# Antibody Fv designs against Cutibacterium acnes phosphoribosyl-ATP pyrophosphatase

Target sequence: MSKTFEELFAELAIKSQTRPAGSGTVEELDRGVHAIGKKIVEEASEVWMAAEHEGNERLAEEICQEIYHLQVMMIKQGLSLDDVYKHL

Starting heavy (HC) and light (LC) chains, each numbered sequentially: VH: EVQLQESGTELVKPGASVKISCKASGYTFTSYPMHWVKQRPEQGLEWIGYISPKNGGAKYNEKFKVKATLTADQSSSTAYMQLNSLTSEDSAVYFCKRRTRSHRPDDYWGQGTTLTVSS VL: DIELTQSPSSLSASLGGKVTITCKASQDNLVSVGWYQHKPGKGPRLLIHYDSILAPGIPSRFRGSGSGRDYSFSISNLEGGDIATYYCLQKFFGLTFGGGTKLEIK

Here is the predicted structure of the unmutated complex.
Amino acid sequence: MSKTFEELFAELAIKSQTRPAGSGTVEELDRGVHAIGKKIVEEASEVWMAAEHEGNERLAEEICQEIYHLQVMMIKQGLSLDDVYKHL
Amino acid sequence: EVQLQESGTELVKPGASVKISCKASGYTFTSYPMHWVKQRPEQGLEWIGYISPKNGGAKYNEKFKVKATLTADQSSSTAYMQLNSLTSEDSAVYFCKRRTRSHRPDDYWGQGTTLTVSS
Amino acid sequence: DIELTQSPSSLSASLGGKVTITCKASQDNLVSVGWYQHKPGKGPRLLIHYDSILAPGIPSRFRGSGSGRDYSFSISNLEGGDIATYYCLQKFFGLTFGGGTKLEIK
């Protein structure tokens, strides 16, 4: 089952409120902006490596990971989807 | 069941060349770059570079750019490192290491190849 | 290029004790830090990734922390099997290793 960007964001927003035990999202949110930012930068490098060296299946997976960590930052900082979309 | 099997211990003379192999199994070889790392007891671990089995491209630590040549053979799922103009400073253990993706901490190393350069 | 300055270069400690190793980055814009254990005759073993997250199968007596330029790694309840050299590591396209810390247990 695939998710849209909007569906993933809604899921992460719910996780931030319900705080299920063992959630990697909750752990990352609790570590704060610095830790989330480092992950965003790391995943950008993974996207680049995948594009040049690993193939499109790997590239799609890394793009998905990048989207995920960007959304974790949006949740952490209290941004809505509209806050971001208005700049597209 | 990811395995990286390196070639055996090498004893070589100064000035010669050697080619160390790393045979991969248990995963899609062309989906992961392969790193090479040098280990000396007093100097620790040093990154040499990586090779892309997908397209043959390589990136090197500037320190090793002349010393090492990295290649890969898709048909045998084997990565290679050639070391040229050997000196005693090249005596070390050499590891191959599959690139670890940051969201998956799966970490795979070869067993190491001991290279001894002696006259 | 980022450099990782690890200290101390060697440690001696008692069984059941605790040790702490530090790793200082040359720049503030570092990606995450990992920690490796290396024993002679074996490949290095990942202990900690993403600054503080245990790798699969690693007991919680191993701990990593830090941010910015300053990172630390500790081992509690030391066992004889912990005799090894420990390295901090940054992965960003290539690999950057700290200088290593040899741990001896008396």
């Amino acid at each position: 089952m695939s998710k849209t960007f909007e569906e993933l964001f809604a899921e992460l927003a719910i996780k931030s409120q319900t705080r299920p035990a063992g959630s990697g999202t909750v752990e990352e949110l609790d570590r704060g902006v610095h830790a989330i930012g480092k992950k965003i930068v790391e995943e950008a490098s993974e996207v680049w490596m995948a594009a040049e060296h690993e193939g499109n299946e790997r590239l799609a997976e890394e793009i998905c990971q990048e989207i995920y960590h960007l959304q974790v930052m949006m949740i952490k900082q209290g941004l809505s989807l509209d806050d971001v979309y208005k700049h597209l | 069941e990811v395995q990286l099997q390196e070639s055996g211990t090498e004893l070589v003379k100064p000035g010669a060349s050697v080619k160390i192999s790393c045979k991969a199994s248990g995963y899609t070889f062309t989906s992961y770059p392969m790193h090479w790392v040098k280990q000396r007891p007093e100097q620790g671990l040093e990154w040499i570079g990586y090779i892309s089995p997908k397209n043959g491209g390589a990136k090197y630590n500037e320190k090793f750019k002349v010393k090492a040549t990295l290649t890969a053979d898709q048909s045998s799922s084997t990565a290679y490192m050639q070391l040229n103009s050997l000196t005693s400073e090249d005596s070390a253990v050499y590891f191959c290491k599959r690139r670890t993706r940051s969201h998956r901490p799966d970490d795979y190393w070869g067993q190491g190849t001991t290279l001894t350069v002696s006259s | 290029d980022i450099e990782l300055t690890q200290s101390p270069s060697s440690l001696s400690a008692s069984l059941g004790g605790k040790v702490t190793i530090t790793c200082k980055a040359s720049q503030d814009n570092l990606v995450s830090v990992g920690w490796y254990q290396h024993k002679p005759g074996k490949g290095p073993r990942l202990l900690i990734h993403y600054d503080s997250i245990l790798a699969p199968g690693i007991p919680s007596r191993f701990r990593g922390s830090g941010s910015g330029r300053d990172y630390s790694f500790s081992i509690s309840n030391l066992e004889g099997g912990d005799i090894a050299t420990y390295y901090c590591l940054q992965k960003f396209f290539g690999l950057t290793f700290g200088g290593g810390t040899k741990l001896e247990i008396k």

All structures and binding effects are computational predictions, with no experimental measurements behind them.

## Valine in place of HC Ser102, isoleucine in place of LC Leu30, proline in place of LC Ile53

This design is inferior by the score to the starting lead and yields no reliable pose. Ser102, in CDR-H3, originally hydrogen-bonds to target Glu43 and, through its backbone, to Lys39 and Glu46. Valine lacks a hydroxyl for this charged patch, although the two peripheral LC replacements could also be responsible.

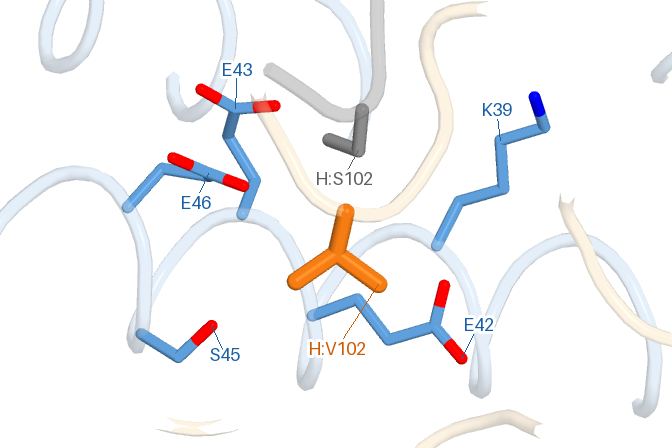
Valine in place of HC Ser102 near target Lys39, Glu43 and Glu46, with the old side chain gray, the new one orange and target residues blue. These views use one predicted model apiece and draw its polar contacts as dashes; some don't hold up in repeat predictions, and the text doesn't count them.

## Leucine in place of LC Val31, tryptophan in place of LC Phe93

Predicted affinity is essentially unchanged. Leu31 in CDR-L1 keeps valine's contacts with target Val41 and Glu42 and adds a backbone hydrogen bond to Lys38. Trp93 in CDR-L3 still covers target Trp48 and Met49 and now hydrogen-bonds to Ser45. Losses elsewhere, including the salt bridge from LC Lys91 to target Glu46, may offset these gains.

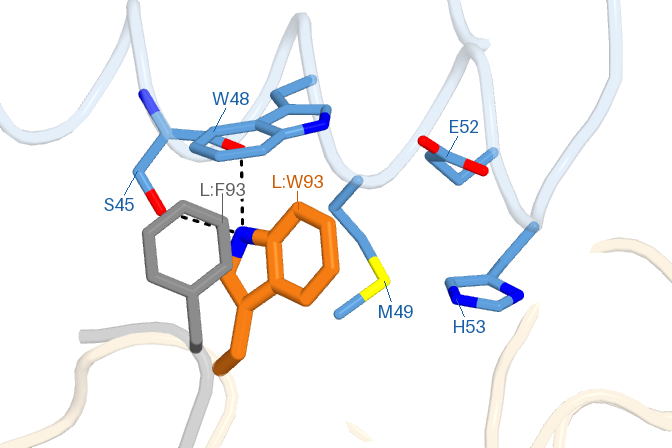
Tryptophan in place of LC Phe93, with target Ser45, Trp48 and Met49.

## Leucine in place of HC Tyr50, arginine in place of HC Thr100, serine in place of HC Arg101

Predicted affinity decreases, and the complex cannot be modelled with confidence. Leucine removes the CDR-H2 ring that rests against target Met49 and His53. In CDR-H3, serine cannot reproduce Arg101's salt bridge to target Glu54, while arginine adds bulk where Thr100 only grazes Glu46.

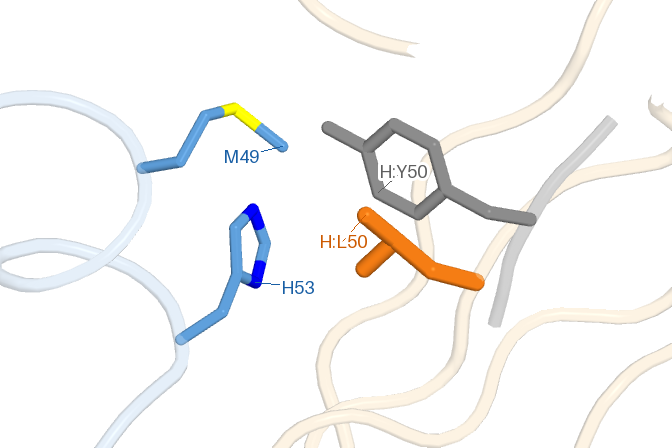
Leucine in place of HC Tyr50, with target Met49 and His53.

## Aspartate in place of HC Ser52 and of HC Asn55, phenylalanine in place of LC Ser32

The design is inferior by the score, with no dependable pose. All three original residues form hydrogen bonds: Ser52 to target His53, Asn55 to the Glu52 backbone, and Ser32 to Glu42. Two new carboxylates in CDR-H2 may be repelled by this acidic region, and phenylalanine has no hydroxyl to offer.

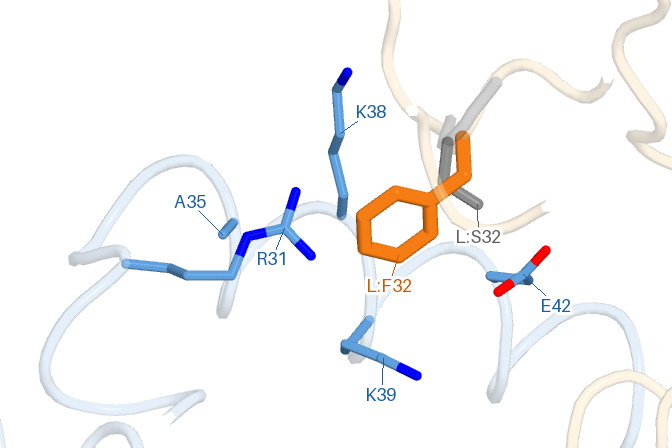
Phenylalanine in place of LC Ser32, with target Lys38, Lys39 and Glu42.

## Arginine in place of HC Ser102, histidine in place of LC Leu30

Predicted affinity decreases, and no convincing pose emerges. Arginine's charge seems suited to target Glu42, Glu43 and Glu46, but it may be too large for serine's space. Leu30 only brushes target Lys38, and histidine's effect there cannot be separated.

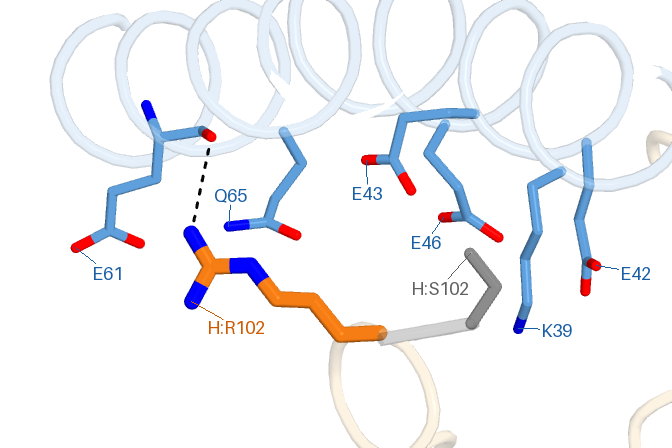
Arginine in place of HC Ser102, with target Glu42, Glu43 and Glu46.

## Glutamate in place of HC Ser52, aspartate in place of LC Val31, asparagine in place of LC Phe92

By the score, this design is inferior; its placement is uncertain. Val31 and Phe92 both lie against target Val41 in the current lead, so polar replacements probably weaken a hydrophobic contact. The new acids would also sit near the target's Glu42 and the glutamates flanking His53.

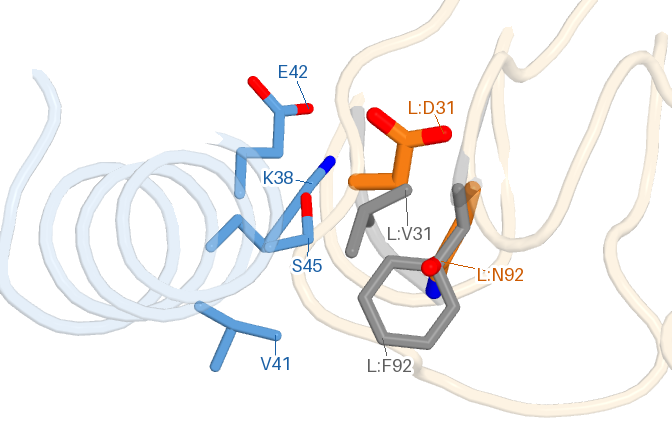
Aspartate in place of LC Val31 and asparagine in place of LC Phe92, overlaid on the earlier pose with target Val41, Glu42 and Ser45.

## Tyrosine in place of HC Lys54, methionine in place of LC Phe93

The score is about level with the current lead's. Tyr54 in CDR-H2 keeps lysine's contacts with target His53 and Glu54 and reaches Gly55, suggesting that the positive charge is dispensable. Met93 loses target Ser45 but preserves the hydrophobic contact with Trp48 and Met49.

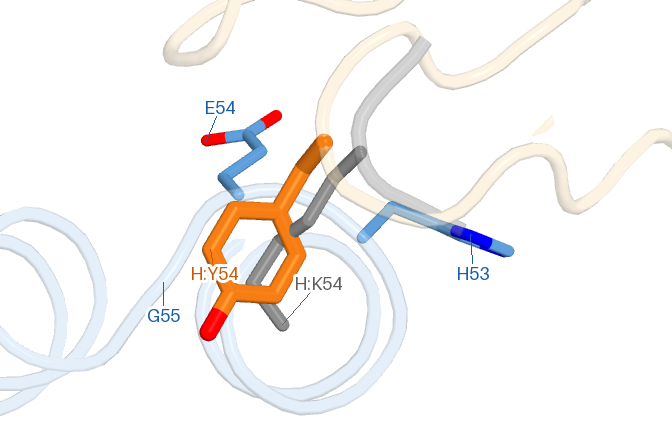
Tyrosine in place of HC Lys54, with target His53, Glu54 and Gly55.

## Alanine in place of HC Ser31, glutamate in place of HC Pro33, phenylalanine in place of HC His103

Predicted affinity barely moves. In CDR-H1, Ala31 gains a backbone hydrogen bond to target Arg58. Glu33 forms a salt bridge with that arginine, but sits close to the like-charged Glu54 and loses proline's contact with Met49 and His53. Phe103 in CDR-H3 trades a hydrogen bond to target Glu61 for contact with Tyr68. These exchanges may cancel.

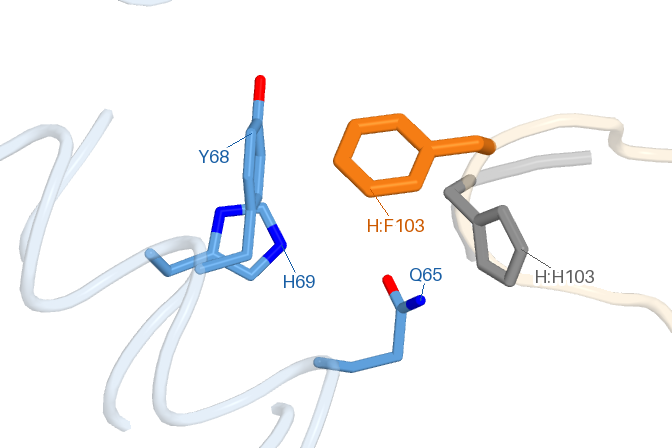
Phenylalanine in place of HC His103, with target Gln65, Tyr68 and His69 and the old binder overlaid on the new pose.

## Serine in place of HC Asn55, isoleucine in place of LC Phe93

This pair is inferior by the score and leaves the pose unresolved. Serine may be too short to reach the target Glu52 backbone. Branched isoleucine may fit against target Trp48 and Met49 less well than phenylalanine, tryptophan or flexible methionine.

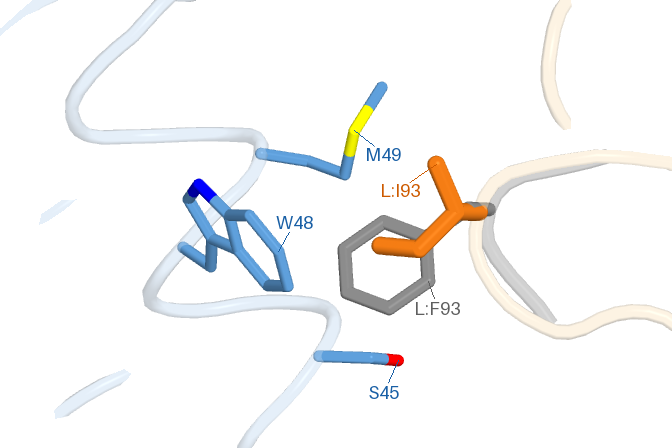
Isoleucine in place of LC Phe93, with target Ser45, Trp48 and Met49.

## Leucine in place of HC Tyr50, alanine in place of HC Ser102, glutamate in place of LC Ser32

Predicted affinity decreases, without a trustworthy pose. The design removes the ring beside target Met49 and His53 and the hydroxyl bonded to Glu43. It also puts an acid where serine bonds to target Glu42, so repulsion is plausible.

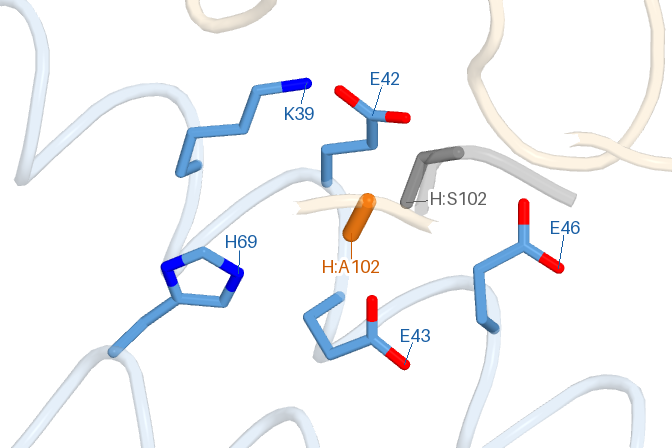
Alanine in place of HC Ser102, with target Lys39, Glu43 and Glu46.

## Leucine in place of HC Lys54, tyrosine in place of HC Arg101, phenylalanine in place of LC Tyr50

The design is superior by the score and becomes the current lead. Tyr101 replaces the salt bridge to target Glu54 with a hydrogen bond and lies against Glu46 and Arg58, probably relieving repulsion from the latter. Leu54 retains lysine's contacts. Phe50 in CDR-L2 loses hydrogen bonds to target Arg31 and Ala35 but extends to Lys38 and Glu42. No single replacement can be credited.

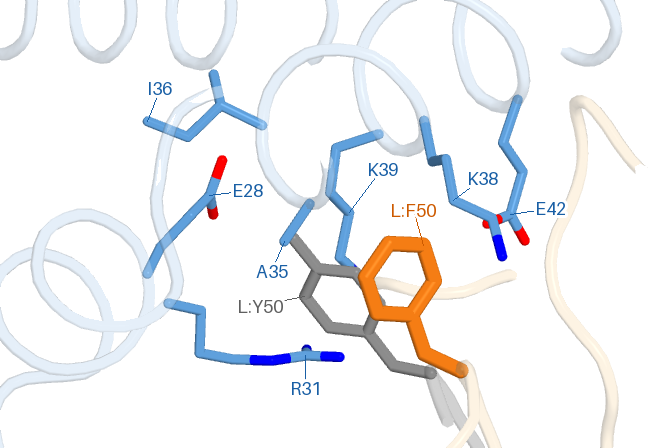
Phenylalanine in place of LC Tyr50, with target Arg31, Lys38, Lys39 and Glu42.

## Tyrosine in place of LC Phe50, aspartate in place of LC Ile53

Predicted affinity increases, and both replacements are carried forward. Ile53 in CDR-L2 makes only marginal contact with target Arg31, whereas aspartate forms a salt bridge with it, matching this basic part of the surface. Tyr50 restores the hydrogen bonds to target Arg31 and Ala35, so either change could contribute.

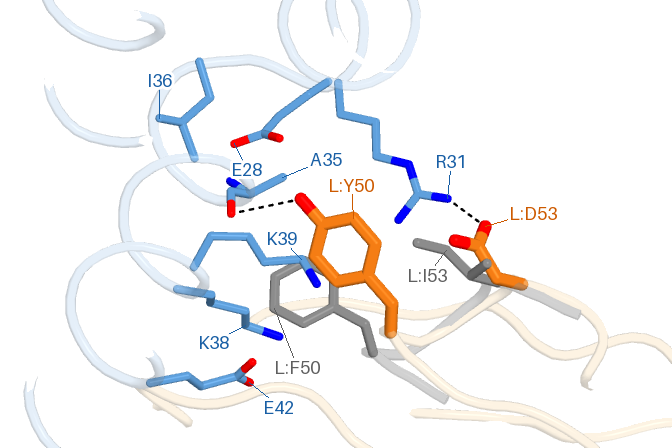
Tyrosine in place of LC Phe50 and aspartate in place of LC Ile53, with target Arg31, Ala35 and Lys39.

## Tyrosine in place of HC Ser31, phenylalanine in place of HC Tyr50 and of LC Tyr50

Superior by the score, this design becomes the current lead. Tyr31 keeps serine's contact with target Arg58 and reaches Glu57, plausibly covering more surface. HC Phe50 remains against target Met49 and His53, while LC Phe50 again trades hydrogen bonds for broader packing. Elsewhere, LC Phe92 and Phe93 gain contacts with target Trp48 and His53, respectively, and HC Ser102 loses its bonds to Lys39 and Glu43.

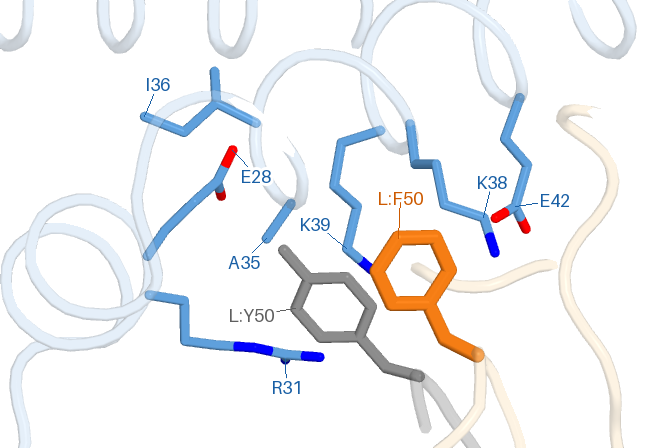
Phenylalanine in place of LC Tyr50, with target Arg31, Lys38, Lys39 and Glu42.

## Tyrosine in place of HC Phe50 and of LC Phe50, leucine in place of LC Asn29

Predicted affinity stays about the same, so the current lead stands. The restored hydroxyls bond to target His53 and the Ala35 backbone, while Leu29 in CDR-L1 scarcely reaches Lys38. Either ring appears acceptable at both positions. This hints that HC Tyr31 matters to the preceding gain, though it is not tested alone.

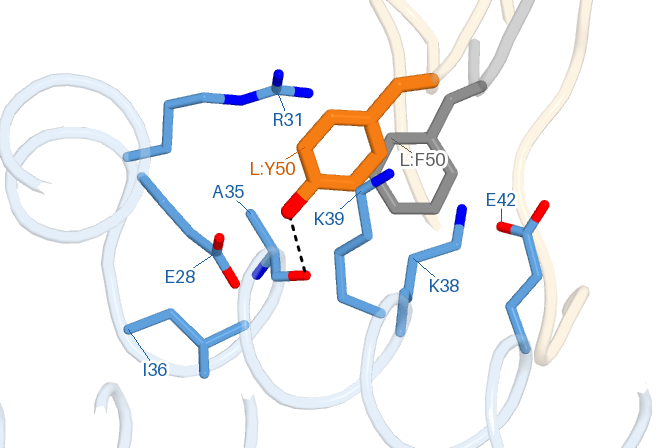
Tyrosine in place of LC Phe50, with target Arg31, Ala35 and Lys39.

## Valine in place of HC Ser52, phenylalanine in place of LC Val31

Predicted affinity decreases sharply. Val52 still touches target His53 but loses serine's hydrogen bond to its backbone. Phe31 gains contacts with target Lys38 and Val41, yet HC Phe50 loses target His53, HC Tyr31 loses Glu57, and LC Lys91 loses Glu46. The added bulk may shift the whole interface.

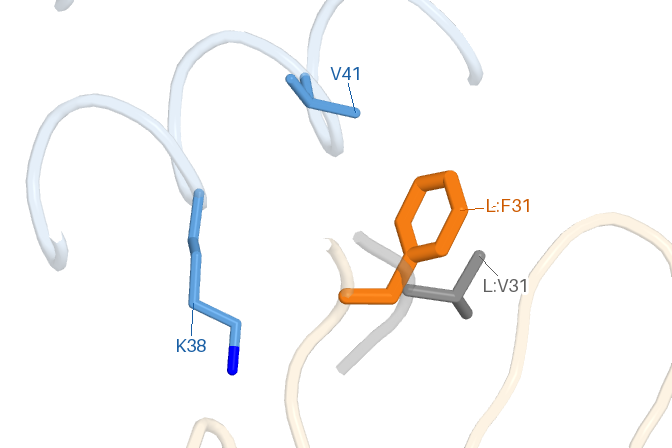
Phenylalanine in place of LC Val31, with target Lys38 and Val41.

## Arginine in place of HC Tyr101, asparagine in place of LC Phe50

This design is far inferior by the score. Arg101 gains a salt bridge to target Glu61 but gives up tyrosine's contacts with Glu46 and Glu54 and brings positive charge beside Arg58. Asn50 makes only glancing contacts where phenylalanine spans target Arg31, Lys38, Lys39 and Glu42. Both losses probably matter.

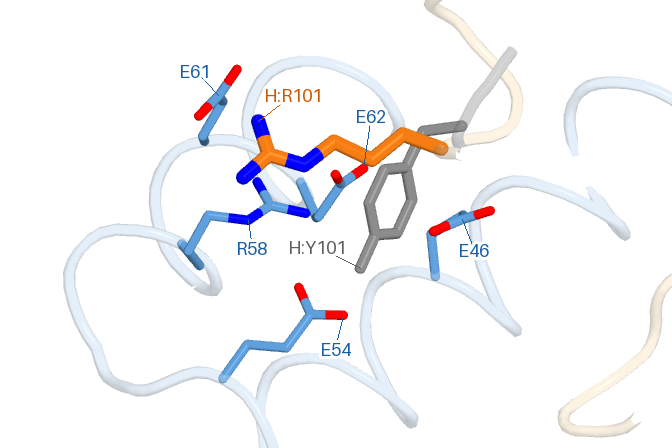
Arginine in place of HC Tyr101, with target Glu46, Glu54, Arg58 and Glu61.

## Final design and the target's preferences

The best design carries HC Tyr31, Phe50, Leu54 and Tyr101 with LC Phe50 and Asp53. It is far superior to the start by the score, and its interface is predicted with moderate confidence.

Final sequences: VH: EVQLQESGTELVKPGASVKISCKASGYTFTYYPMHWVKQRPEQGLEWIGFISPLNGGAKYNEKFKVKATLTADQSSSTAYMQLNSLTSEDSAVYFCKRRTYSHRPDDYWGQGTTLTVSS VL: DIELTQSPSSLSASLGGKVTITCKASQDNLVSVGWYQHKPGKGPRLLIHFDSDLAPGIPSRFRGSGSGRDYSFSISNLEGGDIATYYCLQKFFGLTFGGGTKLEIK

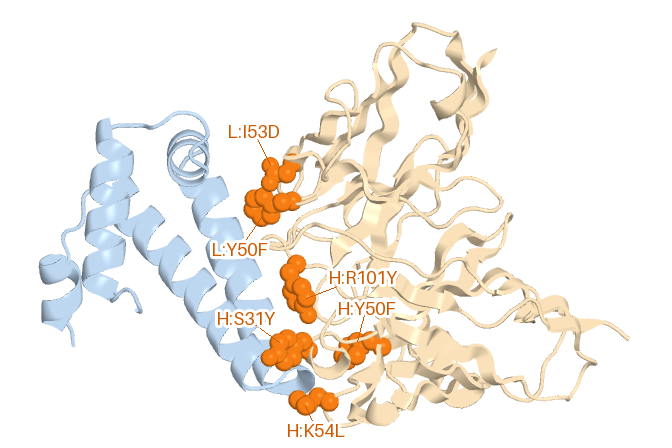
The final complex, with the target pale blue, the binder pale orange and side chains that differ from the start as orange spheres.

The predictions favor aromatic rings along the target's helices: HC Tyr31 and Tyr101 around target Arg58, HC Phe50 with LC Phe92 and Phe93 over Trp48, Met49 and His53, and LC Phe50 beside Arg31, Lys38 and Lys39. Tyrosine also serves at either position 50.

Favored charges are local. LC Asp51 and Asp53 pair with target Lys38 and Arg31, HC Arg99 and LC Lys91 with Glu46, and HC Arg104 with Glu61. Small polar residues at HC 52, HC 55 and LC 32 supply hydrogen bonds.

The predictions argue against acids facing target Glu42 or Glu52 to Glu54 from CDR-L1 or CDR-H2, losing either position-50 ring, arginine at HC 101, a bulky ring at LC 31, and replacing HC Ser52 or Ser102. Because every design combines replacements, these single-position preferences remain inferences.